The target is an ABM domain-containing protein from Ligilactobacillus agilis.

Target sequence: MILQIVTNKVKAGKVAAYLEAAKLFIADQKQVPGCTAARIYGNSKQDEVVIVSSWESEAAMTSQYANEAFLKHKDFMKPYFIGNETLILREIN

Starting nanobody, numbered sequentially along the chain like the target: DVQLVESGGGLVQPGGSLRLSCAASGDTSSIYVMGWYRQAPGKQRELVATITSSGSTAYADSVKGRFTISRDNAKNTVYLQMNSLRPEDTAVYYCNAFVREGLDSYRNYWGQGTLVTVSS

In silico complex, binder last:
Amino acid sequence: MILQIVTNKVKAGKVAAYLEAAKLFIADQKQVPGCTAARIYGNSKQDEVVIVSSWESEAAMTSQYANEAFLKHKDFMKPYFIGNETLILREIN
Amino acid sequence: DVQLVESGGGLVQPGGSLRLSCAASGDTSSIYVMGWYRQAPGKQRELVATITSSGSTAYADSVKGRFTISRDNAKNTVYLQMNSLRPEDTAVYYCNAFVREGLDSYRNYWGQGTLVTVSS
Repeated sequence: MILQIVTNKVKAGKVAAYLEAAKLFIADQKQVPGCTAARIYGNSKQDEVVIVSSWESEAAMTSQYANEAFLKHKDFMKPYFIGNETLILREIN
Repeated sequence: DVQLVESGGGLVQPGGSLRLSCAASGDTSSIYVMGWYRQAPGKQRELVATITSSGSTAYADSVKGRFTISRDNAKNTVYLQMNSLRPEDTAVYYCNAFVREGLDSYRNYWGQGTLVTVSS
């Protein structure tokens, strides 16, 4: 099990617009083979939006299907987006 | 439910053009994004182009400058104009619609596909 944590920095005053586009993205990502969950978190004080996704494997997370879901939605999020940081965690059993 | 029917596929020479059509029927008022995907024999399906209900478009890098996606809202129809076709564009082309079906419920619908063959 892989946990993908993406912290997105969003332009000042654009968090609500970013969230509308990001919600459509994660709804589509949840249908990607090997995506077991996707959730979106906000901190209204810091203009950050954190997307937390879980995957069965790294192969699923980096698959063409996962990439296509992102490509389908990226241009609708891009106007509000500054940059991000990604943390990848591997479950230890 | 939404039903999607593709048309316009066929055999064309390298450098040629084709225009694909995708007609949507059923509960089309909740369609958010429509798009074209393609799958060549023995390969995974790949995204080609998308268009939103507001007319914003996006393209895969491999088709930028050659393909144009457009829509006719009155007919609930999306088009893919394919120019400067290459043998590597040979694939079955599928129409896709991303539809909101409830407050937190979304679904992808697919057509049956239309074959495009680029060969001399």

All structures and binding outcomes described here are computed predictions rather than measurements.

The first variant is T52→L + L103→D, with one edit in the nanobody's CDR2 and one in CDR3. The starting design has no reliably placed complex, so neither original residue has a known partner. The variant ranks better and becomes the parent sequence, the design on which further edits are made. L52 now rests against the target's F76, while D103 makes no persistent contact. Leucine plausibly suits an aromatic ring better than a small, polar threonine does, although the gain cannot be assigned to either edit alone.

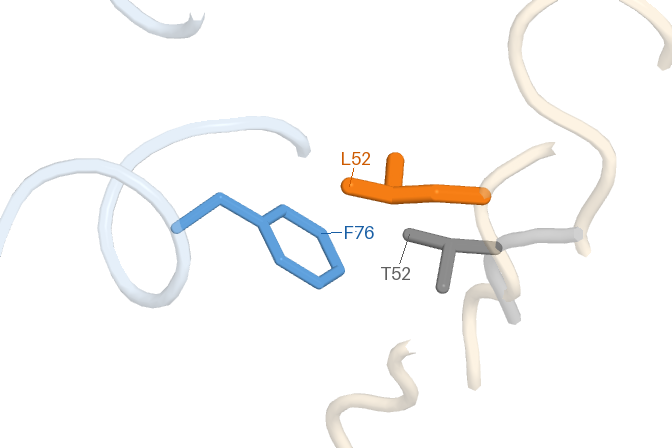
T52→L beside the target's F76, with the old side chain in gray, the new one in orange and target residues in blue. Each close-up shows one of several predicted models, with close polar atoms joined by dashes; the text goes by what most predictions agree on, which may be fewer bonds.

In L52→W + F98→D, the CDR2 leucine on the target's F76 changes along with a CDR3 phenylalanine that lies against the target's A27 and D28. Predicted binding is far weaker, and the nanobody no longer settles in a dependable position. Aspartate would place a negative charge beside the target's acidic D28, and tryptophan may be too large for its site. Either could account for the loss.

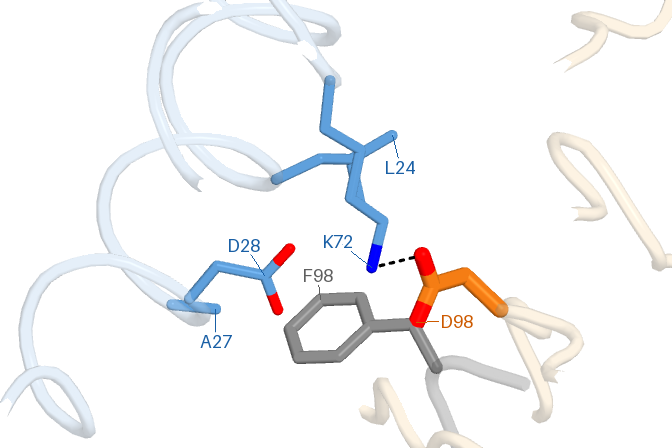
F98→D with the target's L24, A27, D28 and K72.

A58→L acts alone on a CDR2 alanine that sits against the target's D75 and F76. The edit is predicted to be severely damaging, and the complex becomes uncertain. The likely reason is space: where a methyl group already reaches the target helix, leucine's three additional carbons may hold the two surfaces apart.

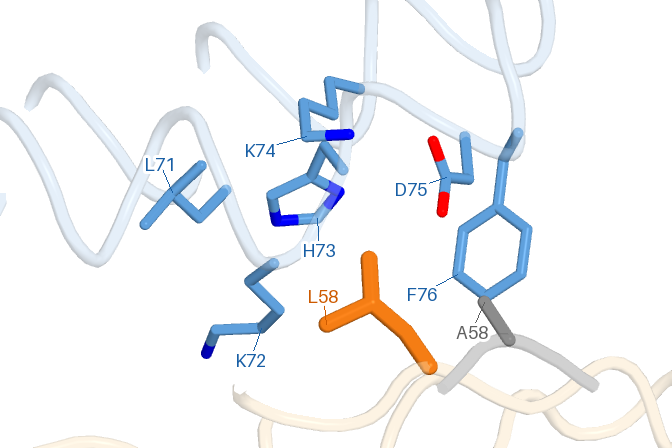
A58→L beside target residues L71 to F76.

Two lysines enter with S56→K + F98→K, replacing a CDR2 serine that touches the target's F76 and the phenylalanine over its A27 and D28. This variant comes out far behind in the prediction, with no trustworthy binding arrangement. A lysine at 98 might be expected to pair with the target's D28, but it gives up a broad nonpolar face and brings a positive charge near the target's K72. The contribution of the nanobody's K56 cannot be separated from these effects.

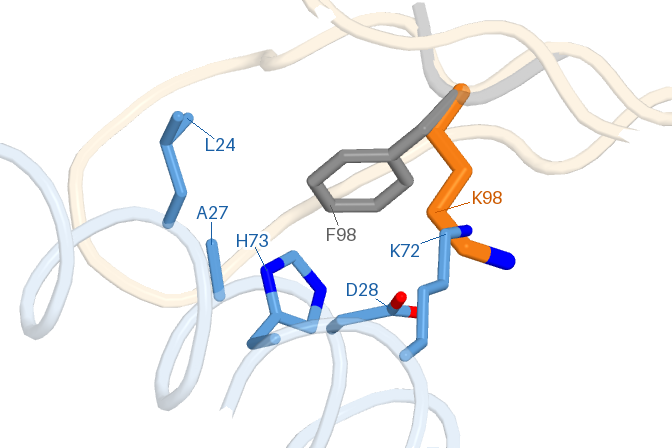
F98→K, laid onto the parent's pose, with the target's L24, A27, D28, K72 and H73.

T50→S + S56→F alters two CDR2 residues that both contact the target's F76. Predicted affinity falls sharply, and the placement of the nanobody is unresolved. Serine lacks the threonine methyl group that may help to enclose F76, while a rigid phenyl ring at 56 may crowd it from another side.

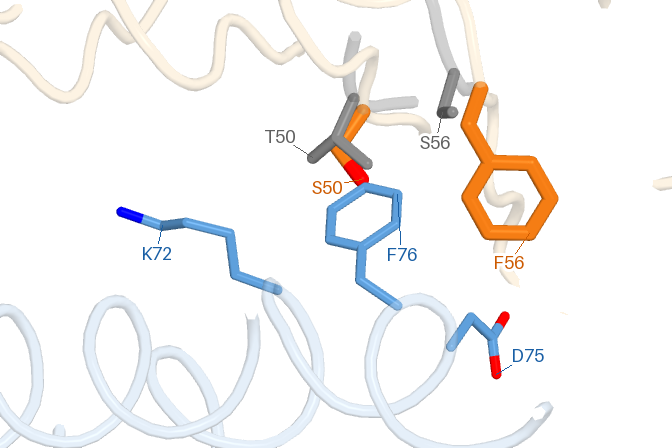
T50→S + S56→F with the target's K72, D75 and F76.

The variant L52→Y + T57→F replaces the leucine on the target's F76 and a CDR2 threonine that only grazes the same ring. It ranks worse. Y52 touches the target's H73 and F76, and forms hydrogen bonds to H73 and to the backbone of K72 and H73. F57 merely brushes the target's D75. The nanobody's L47 gains contact and a backbone hydrogen bond with the target's E68, and its T50 reaches the target's K72.

Two framework interactions disappear, however: the hydrogen bond and packing of Q44 with the target's Q64, and the salt bridge from R45 to the target's E68. The larger rings may tilt the nanobody enough to trade these for less useful contacts.

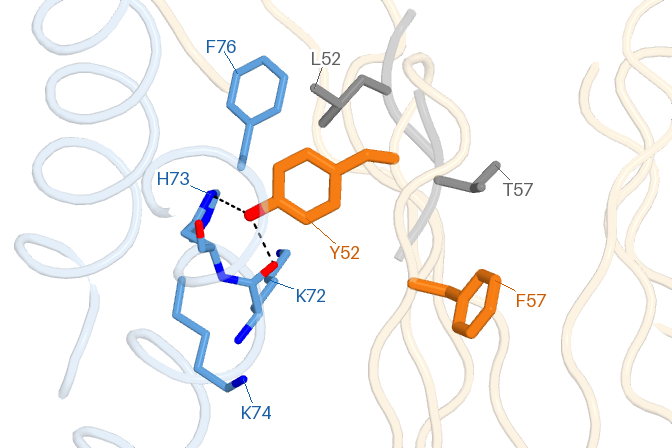
L52→Y + T57→F with the target's K72, H73, K74 and F76.

Y32→F + Y59→D changes a CDR1 tyrosine lying on the target's L24 and a CDR2 tyrosine at the fringe of its D75. The variant ranks far worse and yields no credible complex. The edit at 32 removes only a hydroxyl, whereas the one at 59 removes a ring and introduces an acid near the target's D75. Charge repulsion is a reasonable suspect, though neither edit is tested separately.

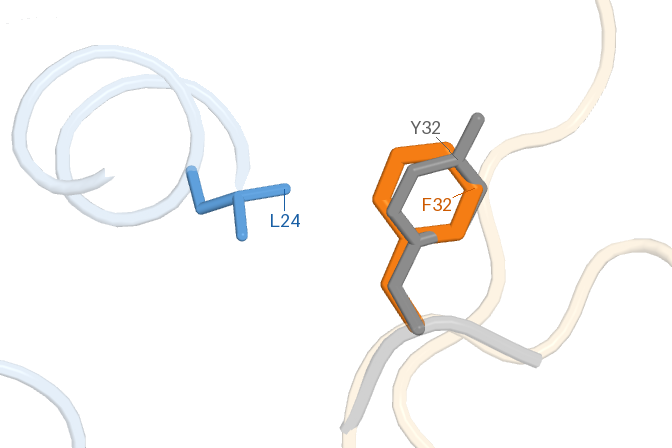
Y32→F, laid onto the parent's pose, with the target's L24.

With S56→R + S105→N, the serine beside the target's F76 changes together with a CDR3 serine that has no lasting target contact. Predicted affinity rises, and both edits pass into the parent sequence. R56 lies against the target's F76, N105 still has no stable partner, and the nanobody's L47 loses its contact with the target's L71. Arginine's flexible chain and flat guanidinium group may cover the ring better than serine does. This is only an inference, since two edits are involved and the earlier variant with lysine at 56, which also changed F98, fared poorly.

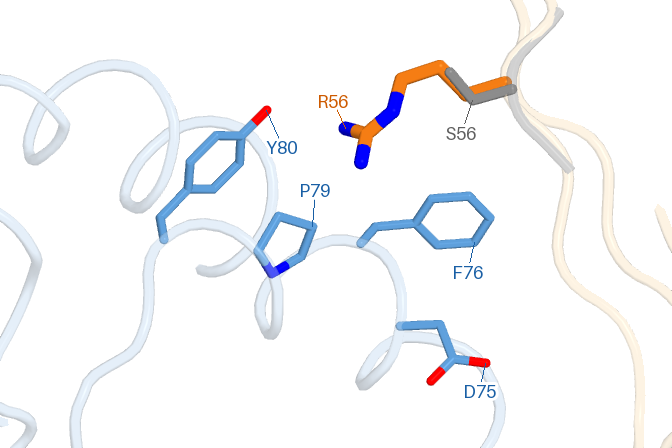
S56→R with the target's D75, F76, P79 and Y80.

L52→M is a single edit to the leucine that contacts the target's F76. The variant comes out behind in the prediction. M52 keeps that contact, the nanobody's R56 gains a hydrogen bond to the backbone of F76, and its F98 reaches the target's L24 and H73. These additions do not explain the decline. One possibility is that flexible, unbranched methionine fits the ring less snugly than leucine and pays more to be held still.

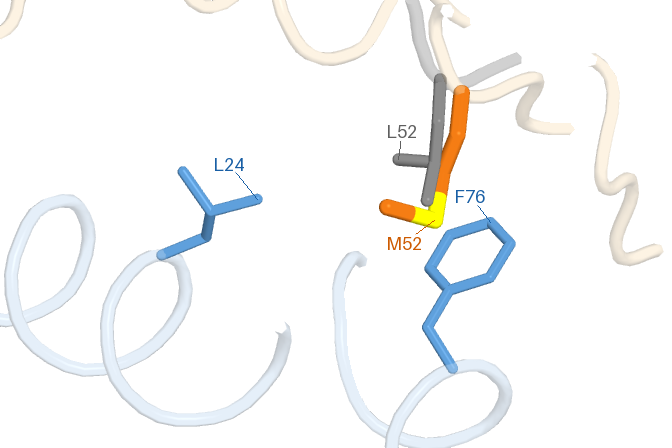
L52→M with the target's L24 and F76.

L52→I + F98→Y makes two chemically conservative edits, one on the target's F76 and one on its A27 and D28. Predicted binding is much weaker, and no well-defined complex emerges. Isoleucine moves the branch closer to the backbone, and tyrosine adds a hydroxyl that needs both room and a hydrogen-bonding partner. At least one of these sites appears sensitive to small differences in shape or polarity.

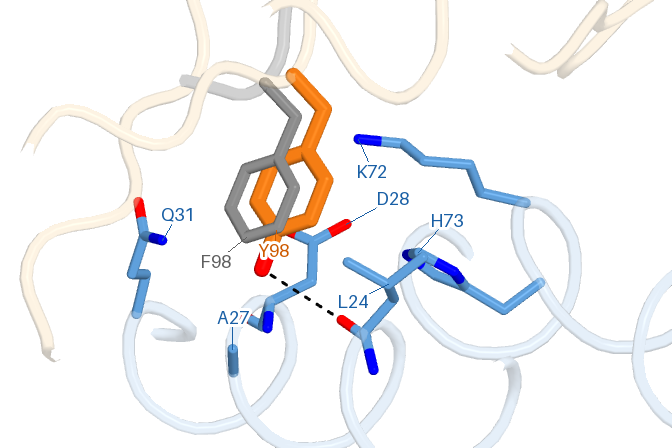
F98→Y with the target's L24, A27, D28, Q31, K72 and H73.

Both edits in Y106→F + N108→D lie in CDR3. In the parent sequence, Y106 touches the target's A27 and makes a backbone hydrogen bond with its Q31, while N108 hydrogen bonds to the target's D28 and K72. The pair is predicted to be highly damaging, leaving the nanobody without a reliable position. Asparagine can donate a hydrogen bond to an acid and accept one from a lysine. Aspartate could still pair with K72 but would probably repel D28, and the missing hydroxyl at 106 may also matter.

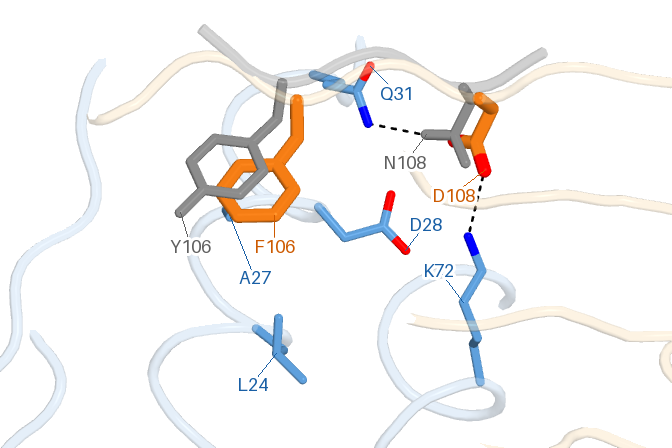
Y106→F + N108→D with the target's L24, A27, D28, Q31 and K72.

A58→L is now made in the parent sequence carrying R56 and N105, where the alanine still meets the target's D75 and F76. The variant ranks far worse, and its binding arrangement cannot be established. The same result from a single edit in two backgrounds supports the view that this position has little spare room.

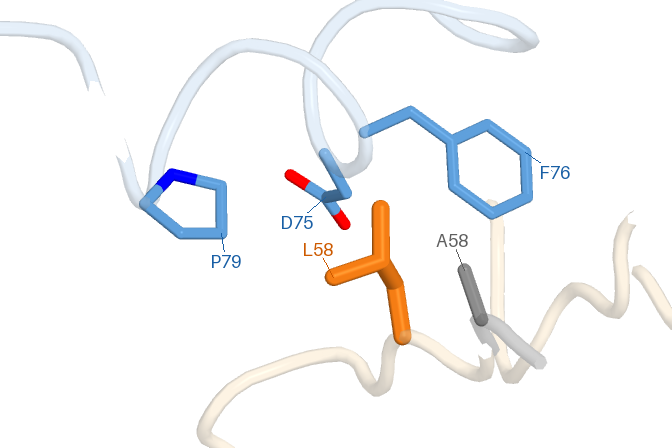
A58→L with the target's D75, F76 and P79.

Y32→L changes only the CDR1 tyrosine resting on the target's L24. It comes out far ahead in the prediction and is carried forward as the new parent sequence. L32 keeps the contact with L24, while the nanobody's Y106 loses its backbone hydrogen bond with the target's Q31. The pattern of contacts alone does not account for so large a gain. A compact aliphatic side chain may fit against the target's leucine more comfortably than an aromatic ring, which would also be consistent with the poor showing of the variant containing F32.

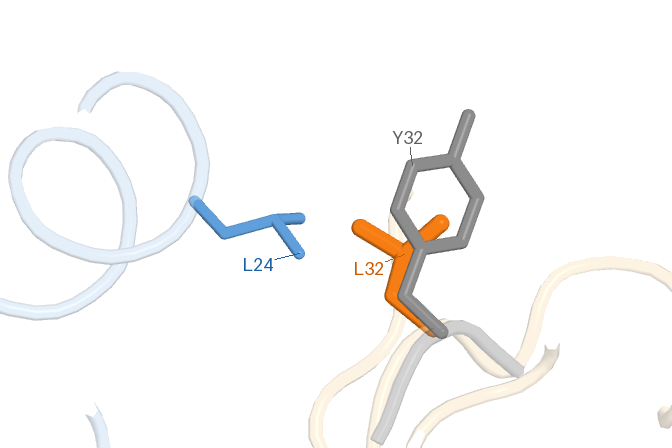
Y32→L with the target's L24.

L52→A + A58→M shrinks one CDR2 residue on the target's F76 and enlarges another that touches its D75 and F76. Predicted affinity falls steeply, and the nanobody shifts on the target. A52 still reaches F76, but M58 now lies against the target's L71. The framework loses the contact of Y37 with the target's E68, the hydrogen bond of Q44 to its Q64, and the salt bridge of R45 with its E68. The long methionine may force this displacement, with the small alanine offering too little surface to resist it.

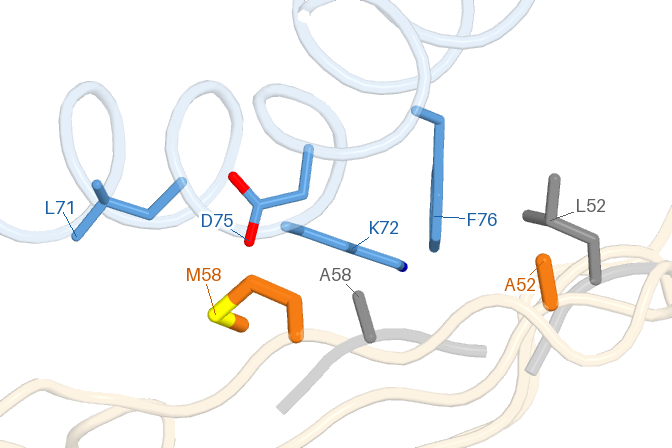
L52→A + A58→M with the target's L71, K72, D75 and F76.

L52→M is next made in the background containing L32, again replacing the leucine on the target's F76. This time the variant ranks far worse. M52 still touches the ring, so no lost contact explains the result. Both direct comparisons favor leucine, suggesting that the shape of the side chain matters beyond its being hydrophobic.

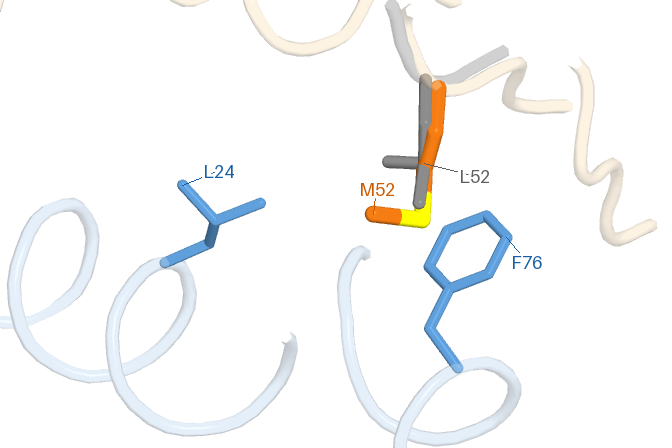
L52→M with the target's L24 and F76.

A58→L + Y106→H combines an edit to the alanine against the target's D75 and F76 with one to the tyrosine on its A27. Predicted binding is far weaker, and the complex is poorly determined. Leucine at 58 has twice been enough to produce this outcome, so little can be concluded about the smaller, more polar histidine at 106.

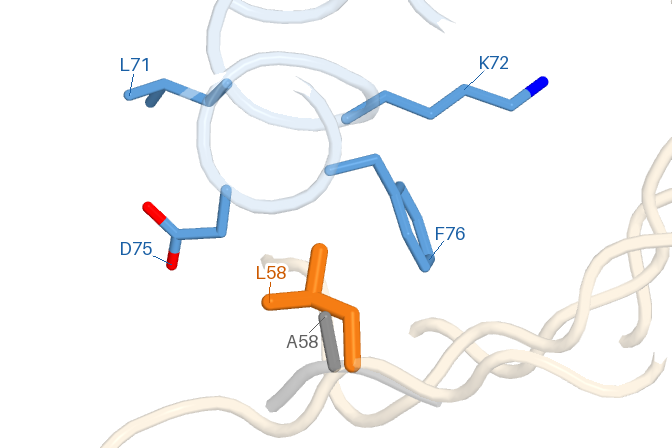
A58→L with the target's L71, K72, D75 and F76.

T50→W + R56→W puts tryptophan at two CDR2 positions that flank the target's F76. The variant comes out far behind in the prediction, with no convincing placement on the target. Although aromatic rings often pack well together, two indoles probably overfill a space already shared with the nanobody's L52 and A58.

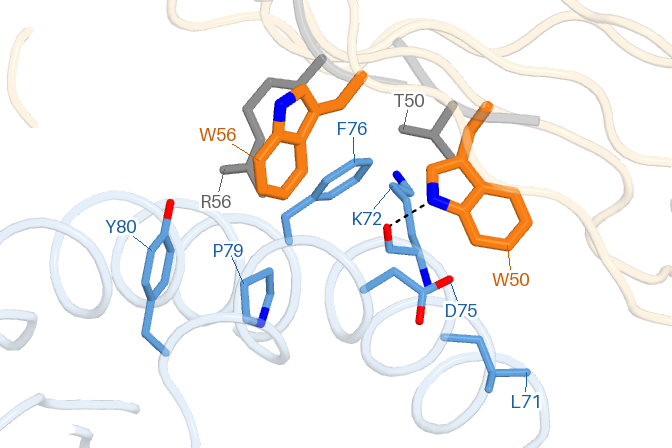
T50→W + R56→W with the target's L71, K72, D75, F76, P79 and Y80.

In T57→I + A58→T, the threonine at the edge of the target's F76 changes along with the alanine against its D75 and F76. The variant ranks worse. I57 remains peripheral, and T58 keeps both of alanine's partners. A milder penalty than that of leucine or methionine at 58 fits the idea of a tight space, although the edit at 57 may contribute.

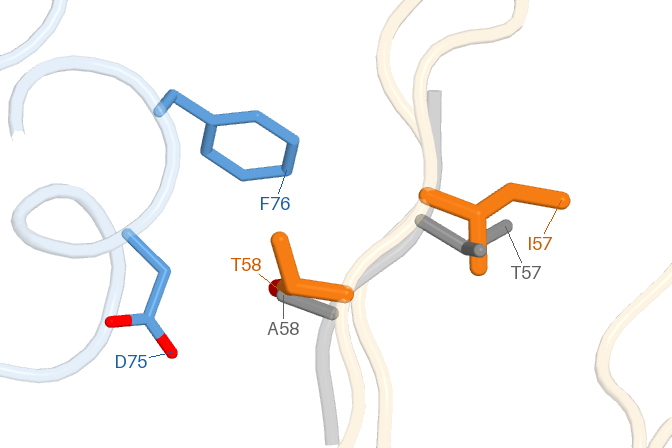
T57→I + A58→T with the target's D75 and F76.

The best design overall is the parent sequence carrying Y32→L + T52→L + S56→R + L103→D + S105→N. It ranks far better than the starting nanobody, and its interface is predicted with confidence.

Final sequence: DVQLVESGGGLVQPGGSLRLSCAASGDTSSILVMGWYRQAPGKQRELVATILSSGRTAYADSVKGRFTISRDNAKNTVYLQMNSLRPEDTAVYYCNAFVREGDDNYRNYWGQGTLVTVSS

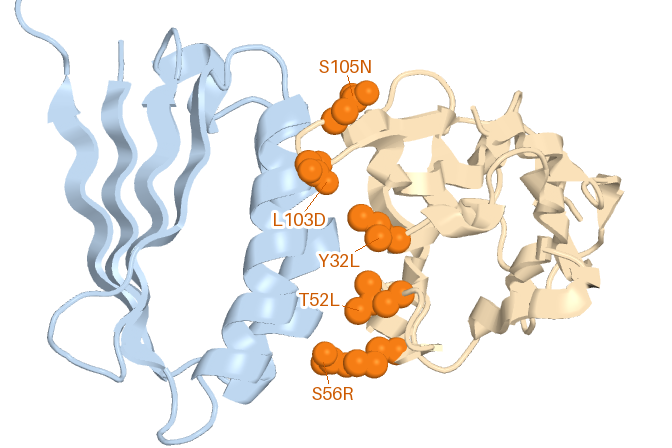
The final complex, with the target in pale blue, the nanobody in pale orange and the side chains that differ from the start as orange spheres.

On this helical face of the target, the predictions favor a closely fitted CDR2 around F76, formed by the nanobody's T50, L52, R56 and A58. The clearest preferences are for leucine at 52 and a very small side chain at 58. At the target's L24, they favor a compact aliphatic residue, leucine, at CDR1 position 32. In CDR3, F98 covers the target's A27 and D28, Y106 adds to the cover of A27, and the neutral amide of N108 bridges D28 and K72. These three appear worth keeping, though they were only ever changed in paired edits.

The target's K72 also takes a hydrogen bond from the nanobody's N96 and is flanked by its V33 and L47. The framework completes the interface, with Q44 hydrogen bonded to the target's Q64, and Y37 and the positively charged R45 engaging its E68. The predictions disfavor extra bulk at 58 and methionine at 52. More tentatively, they argue against large aromatic rings crowded around F76, acids near the target's D28 or D75, and new loop contacts gained at the expense of the framework's hold on Q64 and E68.